Side-chain replacements in a minibinder against an SCP2 domain-containing protein

A loop arginine stands out as the only charged residue at this site on an SCP2 domain-containing protein from Actinomycetes. The rest of the site is mostly helical, with aliphatic side chains interspersed with small polar ones. The binder is a 66-residue miniprotein that faces it with two helices.

Target sequence: MSTFSSTDEIYEVLTPFYESLTTDPEIGPKFVKADTSFRINVTGPDATFLLDATQDPAVLTTGDEALAGDPAVDLTMSGDDNHRFWLGKINLPVALATRKIKVAGGVTGLLGLVPALAPAYEKYRTHLEEIGRPVDA

Starting binder: SEEEAAMLRALIAFYNQMLRVLEGIMRELEEGENSEEDREEYAELKELYAEVRRERAEARRRLAAQ

All structures and effects here are computed, with outcomes taken from interface scores rather than experiments.

In the starting model, binder helix 1 lays L11, F14, Y15, Q17 and M18 across the target surface formed by L92, P93, V94, L96, V107, T108 and L111. Further along, binder V21, L22 and I25 meet target A97 and T98, while E44 and L45 on helix 2 engage the target's arginine, R99. Each variant is built on and compared with the reference, meaning the best design so far.

With L48P, in binder helix 2, predicted affinity falls sharply. The leucine only grazes target L96 and A97, yet the proline variant cannot be placed on the target with confidence. Since so little direct contact is at stake, the likely cause is structural: proline lacks the amide hydrogen that a helix needs and may distort the binder.

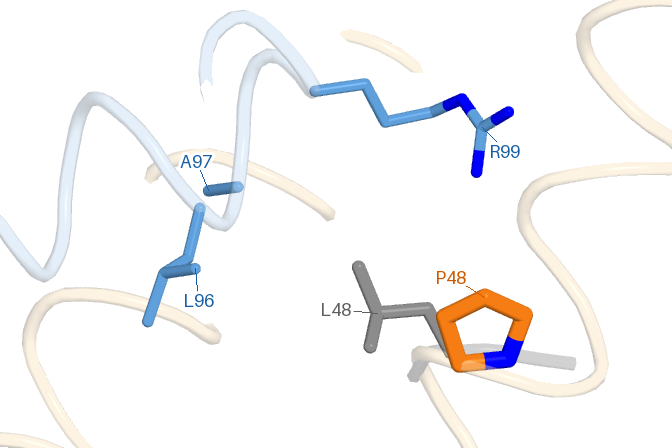
L48P laid onto the earlier design's pose near target L96, A97 and R99, with the old side chain gray, the new one orange and target residues blue. Throughout, dashed lines are the polar contacts of just the one model drawn; the text counts only contacts that most of the models share.

A10F, in helix 1, gives a far better predicted binder. Alanine makes no lasting contact here, whereas phenylalanine reaches target V114 and P115. The ring presumably covers a nonpolar patch that a methyl group is too short to reach. This variant becomes the reference.

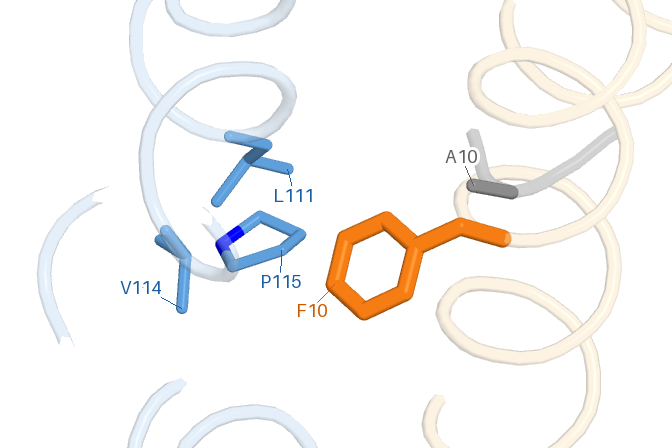
A10F beside target L111, V114 and P115.

M7G, about a turn earlier in the same helix, is expected to reduce affinity. Methionine rests against target G112, and glycine loses that contact. A target glycine leaves room for a long side chain to lie close to the backbone, so the lost packing may matter, as may glycine's tendency to loosen the binder helix. M7 stays.

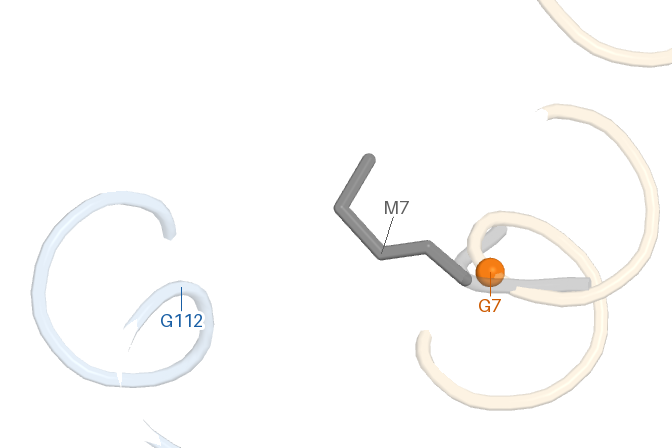
M7G next to target G112.

Predicted affinity is much lower with F14T, in the middle of helix 1. The phenylalanine sits among target L92, P93, L96 and L111, and threonine keeps only P93 and L111. Binder F10 also loses target V114, and binder Q17 loses P93. A short, partly polar side chain seems unable to fill this hydrophobic space, and its neighbours shift too.

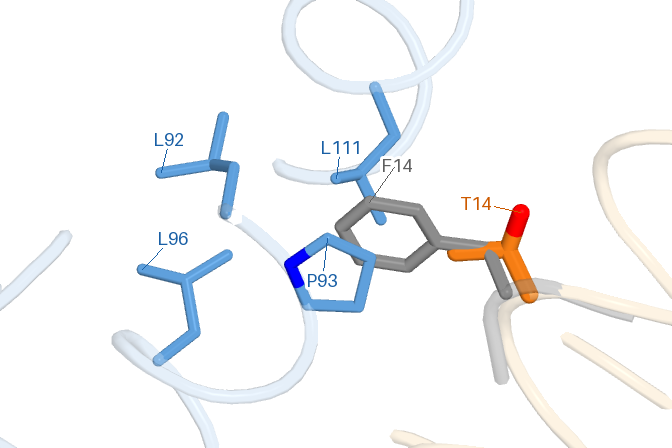
F14T among target L92, P93, L96 and L111.

F14Y makes a far poorer predicted binder. Tyrosine differs only by a hydroxyl, but it gives up target L92 and L96 while retaining P93 and L111. A reasonable inference is that the leucines offer the polar tip neither room nor a hydrogen-bond partner, so the ring cannot settle as phenylalanine does.

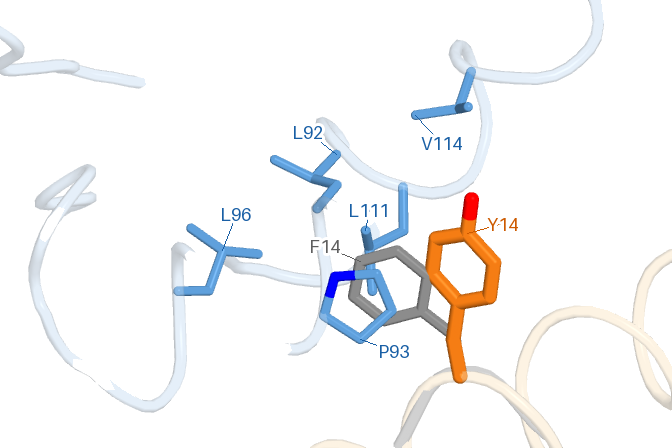
F14Y with target L92, P93, L96, L111 and V114.

On helix 2, E55I is inferior by the score. The glutamate hydrogen-bonds to target T108, whereas isoleucine only brushes V107, T108 and L111. The hydrogen bond from binder Y15 to T108 disappears as well. The variant thus trades polar contacts for very little packing, although this alone does not show which change is responsible.

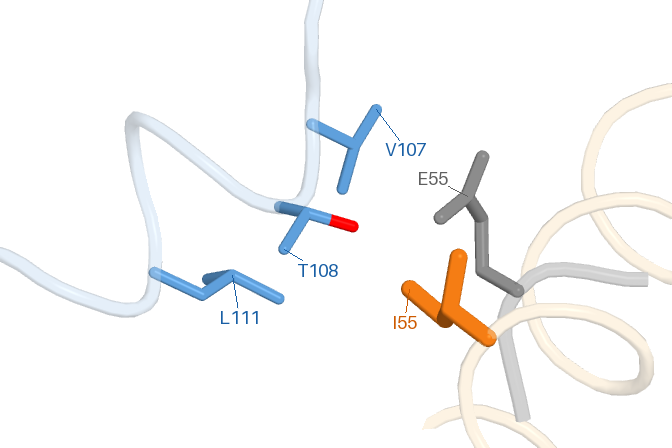
E55I facing target V107, T108 and L111.

F14L is expected to reduce affinity greatly. The reference ring contacts target L92, P93, L96 and L111, but the leucine variant yields no reliable pose, so there are no new contacts to compare. The result suggests that being hydrophobic is insufficient at this position, and that the size or flatness of the ring matters.

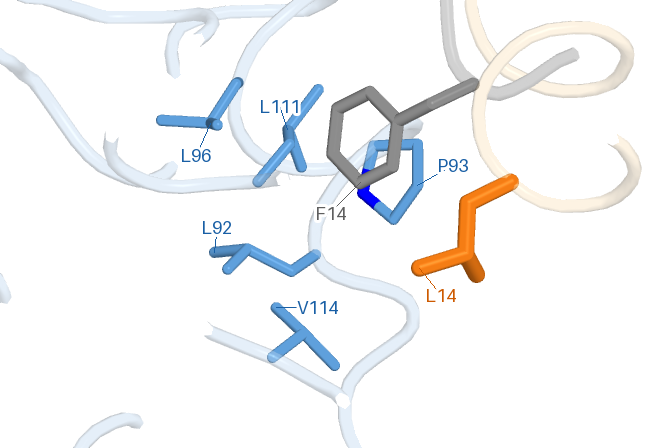
F14L in the region of target L92, P93, L96, L111 and V114.

E55A leaves predicted affinity essentially unchanged. Alanine cannot make the glutamate's hydrogen bond and hardly reaches target T108, so that bond appears dispensable in this reference. The trouble with isoleucine may therefore lie in its branched bulk or its disturbance of binder Y15. With nothing gained, the reference keeps E55.

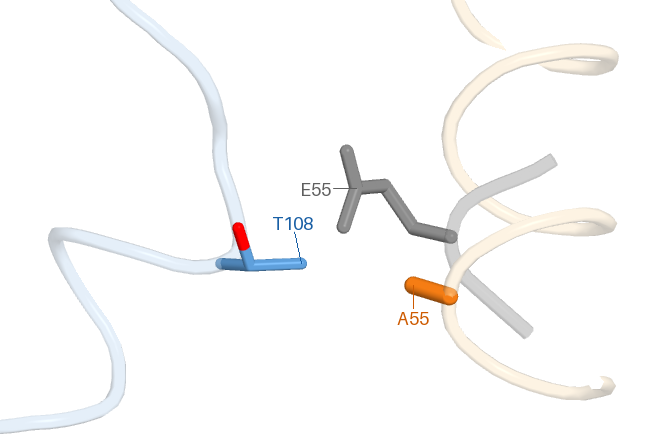
E55A near target T108.

Back on helix 1, predicted affinity falls steeply with F10V. Valine makes no stable contact where the ring lay against target V114 and P115, and binder Y15 loses its hydrogen bond to target T108. Like the original alanine, valine is nonpolar but probably too short to span the gap.

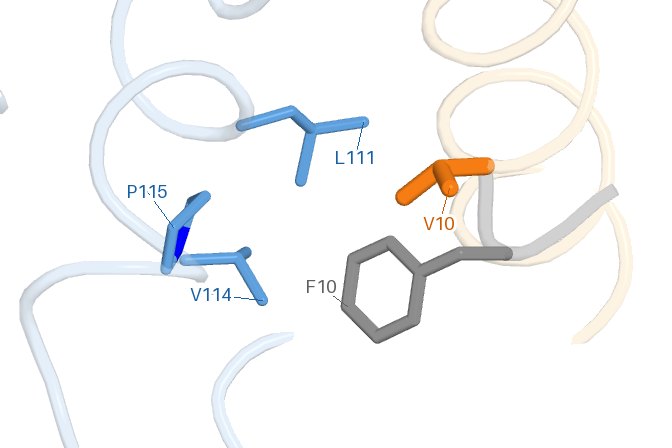
F10V alongside target L111, V114 and P115.

The F14W variant is far inferior by the score. Tryptophan still touches target L92, P93, L96 and L111, but the surrounding interface rearranges. Binder E51 gains packing and a backbone hydrogen bond with target V107, and binder E55 now leans on T108. Meanwhile binder Y15 and E55 lose their hydrogen bonds to T108, and binder L45 leaves target R99. The larger ring may fit only by displacing the binder, so keeping the same neighbours does not guarantee the same fit.

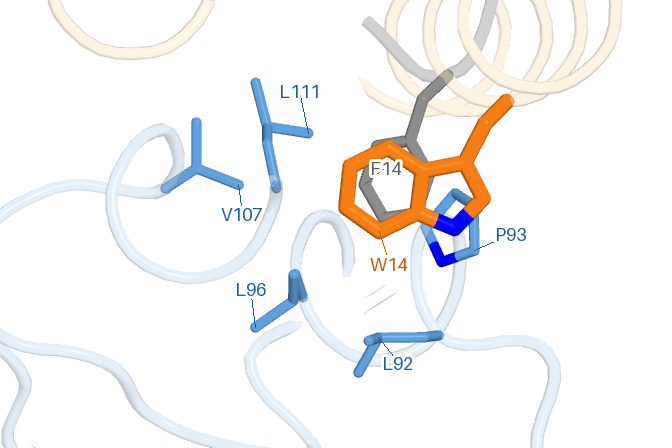
F14W among target L92, P93, L96, V107 and L111.

With F10R, predicted affinity is far lower. Arginine has the length that valine lacks, yet it forms no persistent contact to replace the ring's packing on target V114 and P115. A flexible, charged side chain is presumably a poor partner for this nonpolar patch.

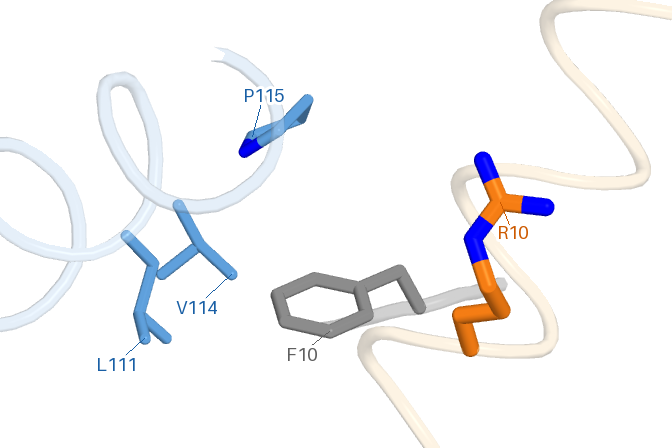
F10R with target L111, V114 and P115.

F14V is a much poorer predicted binder than the reference. Valine holds on to target P93 and L111 but misses L92 and L96. Binder F10 loses target V114, and binder Q17 moves from P93 to V94. Valine has nearly the shape of threonine without its hydroxyl, so their similar results point to insufficient reach more than to polarity.

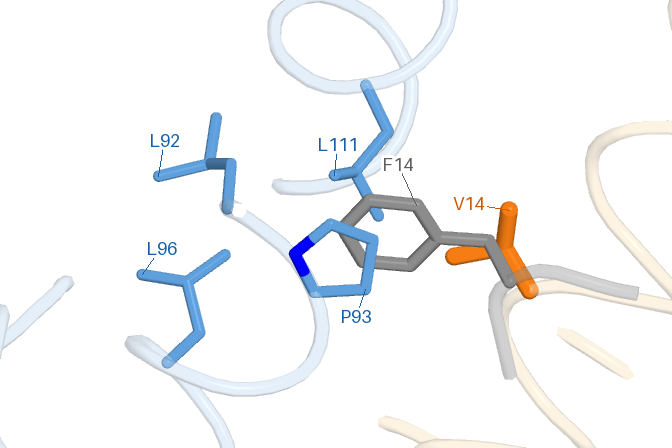
F14V beside target L92, P93, L96 and L111.

F10H is expected to reduce affinity by a wide margin. Histidine does not maintain the contacts with target V114 and P115, and the hydrogen bond between binder Y15 and target T108 is lost. Its ring is aromatic but smaller and more polar, which suggests that this patch needs hydrophobic surface as well as reach.

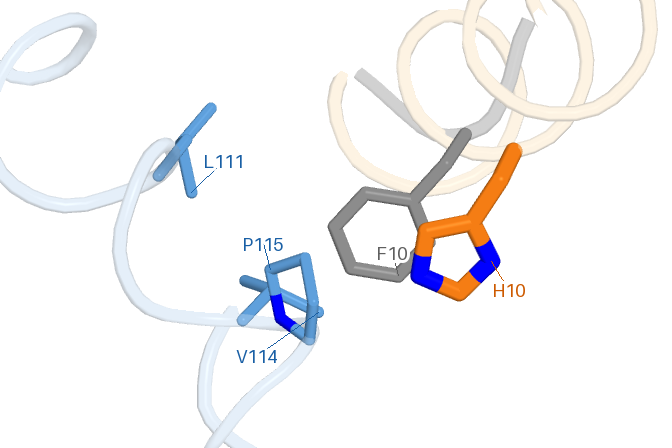
F10H near target L111, V114 and P115.

Predicted affinity rises with L11Y, the adjacent position on helix 1. Both leucine and tyrosine lie against target L111, and the contact gained is elsewhere, between binder M18 and target V107. The broader ring may seat the helix a little differently, but the contacts do not fully explain the gain. The reference now carries A10F+L11Y.

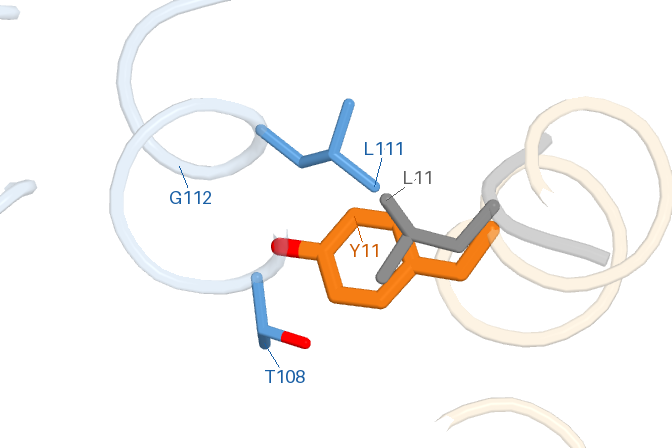
L11Y facing target T108, L111 and G112.

When F14Y is made on this reference, predicted affinity again falls sharply. In place of phenylalanine's packing against target L92, P93, L96 and L111, there is now no dependable model of the complex. Having Y11 nearby evidently does not make the extra hydroxyl acceptable.

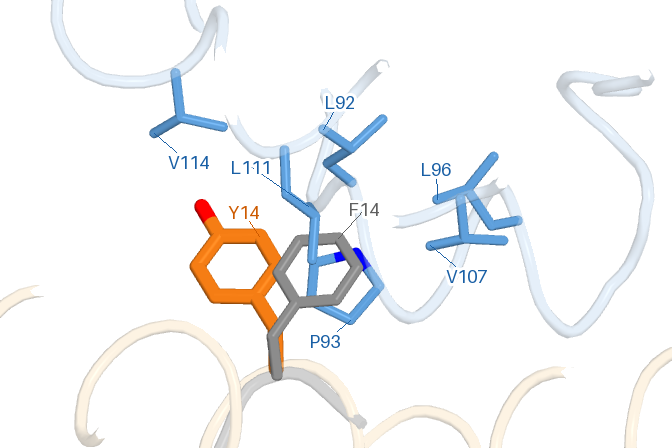
F14Y with target L92, P93, L96, V107, L111 and V114.

F14M comes out far inferior by the score. Methionine retains target P93 and L111 and picks up V114, but loses L92 and L96, while binder M18 loses target A97. The flexible chain appears to lie in another direction, leaving the space beside L92 and L96 unfilled.

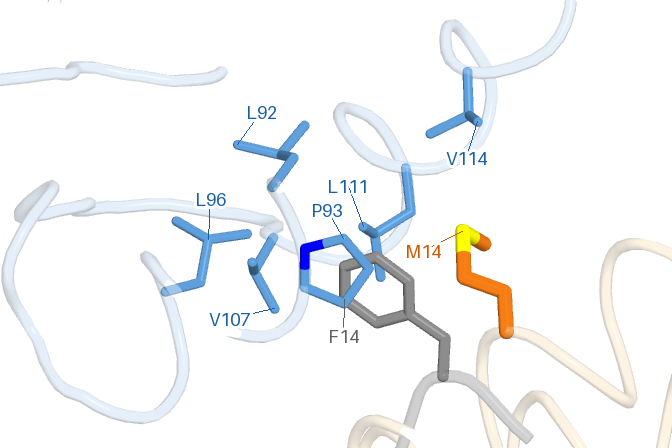
F14M among target L92, P93, L96, V107, L111 and V114.

Repeating F14V with Y11 present gives a much lower predicted affinity. As before, valine touches target P93 and L111 and falls short of L92 and L96. Threonine, tyrosine and methionine lose those same leucines, which supports the idea that reaching them is part of what F14 contributes.

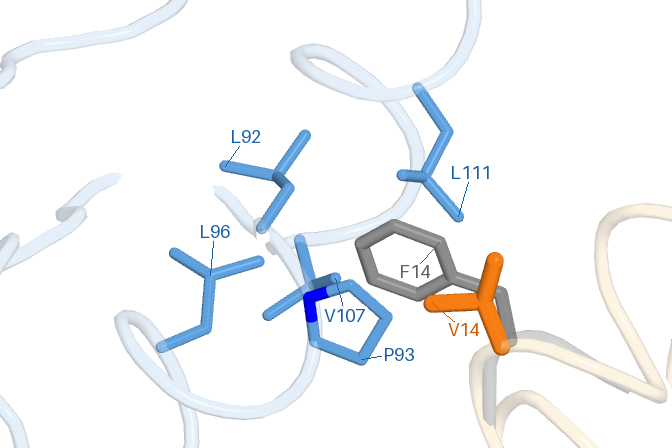
F14V alongside target L92, P93, L96, V107 and L111.

Y15F, also on helix 1, is expected to enhance affinity. Tyrosine hydrogen-bonds to target T108 and contacts L111, whereas phenylalanine nestles against V107, T108 and L111. Binder E55 also gains packing with target G106 and V107 and a hydrogen bond to the V107 backbone. Removing the hydroxyl plausibly lets both the ring and the glutamate settle closer, outweighing the lost bond. The replacement joins the reference.

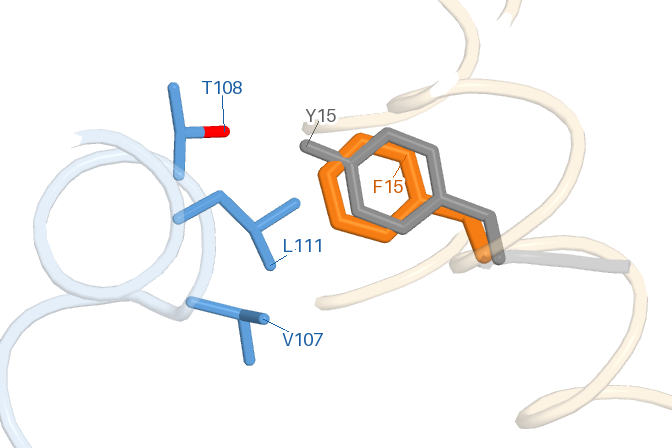
Y15F next to target V107, T108 and L111.

L22I, further along helix 1, makes no appreciable difference to predicted affinity. Either isomer rests on target A97, whose small methyl group seems indifferent to where the side chain branches. L22 is retained.

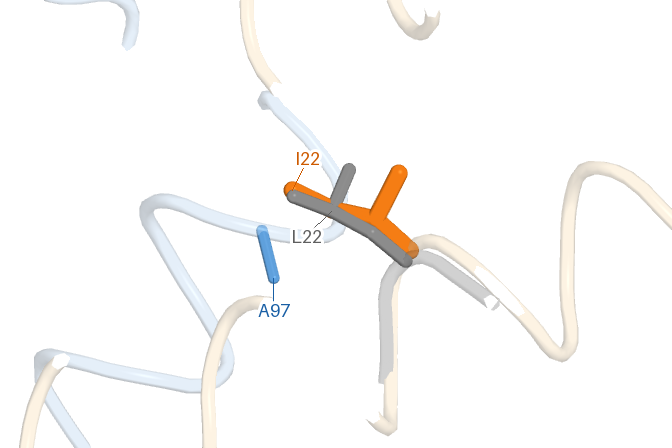
L22I beside target A97.

The best design of the series is A10F+L11Y+Y15F, a far better predicted binder than the start, and its interface is modelled with confidence.

Final binder: SEEEAAMLRFYIAFFNQMLRVLEGIMRELEEGENSEEDREEYAELKELYAEVRRERAEARRRLAAQ

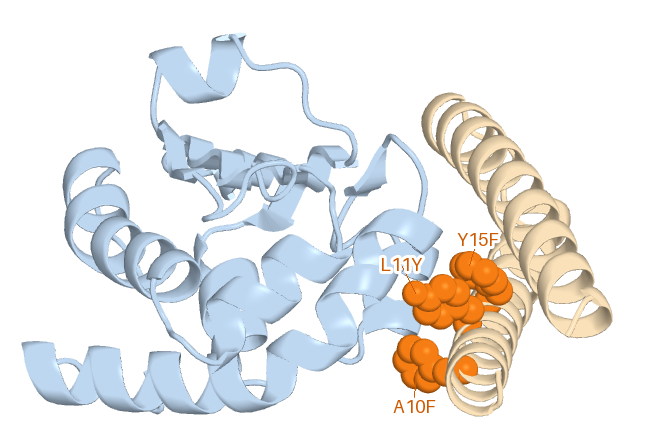
The final complex, with the target pale blue, the binder pale orange and the side chains changed by A10F+L11Y+Y15F as orange spheres.

For this target, the predictions favor a cluster of aromatic side chains on binder helix 1. Position 14 calls for phenylalanine, which in the final model contacts target L92, P93, L96, V107 and L111. Every alternative tried there, whether smaller, larger, more flexible or more polar, is a far poorer predicted binder. Phenylalanine is also preferred at position 10, reaching target V114, and at position 15, against V107, T108 and L111. At position 11, tyrosine is favored over leucine and lies on T108 and L111.

Around that cluster, binder M18 spans target P93, L96, A97 and V107, binder Q17 meets P93, and binder V21, L22 and I25 cover A97 and T98. On helix 2, E44 forms a salt bridge with target R99 and L45 packs beside it. Of these positions only 22 is varied, so the others are supported by modelled contacts alone. Binder E55 hydrogen-bonds to target V107 and T108, although alanine does about as well in an earlier reference. The predictions argue against short or polar side chains at position 10, glycine at 7, proline at 48 and isoleucine at 55, and against preserving a hydroxyl at 15 merely because it makes a hydrogen bond.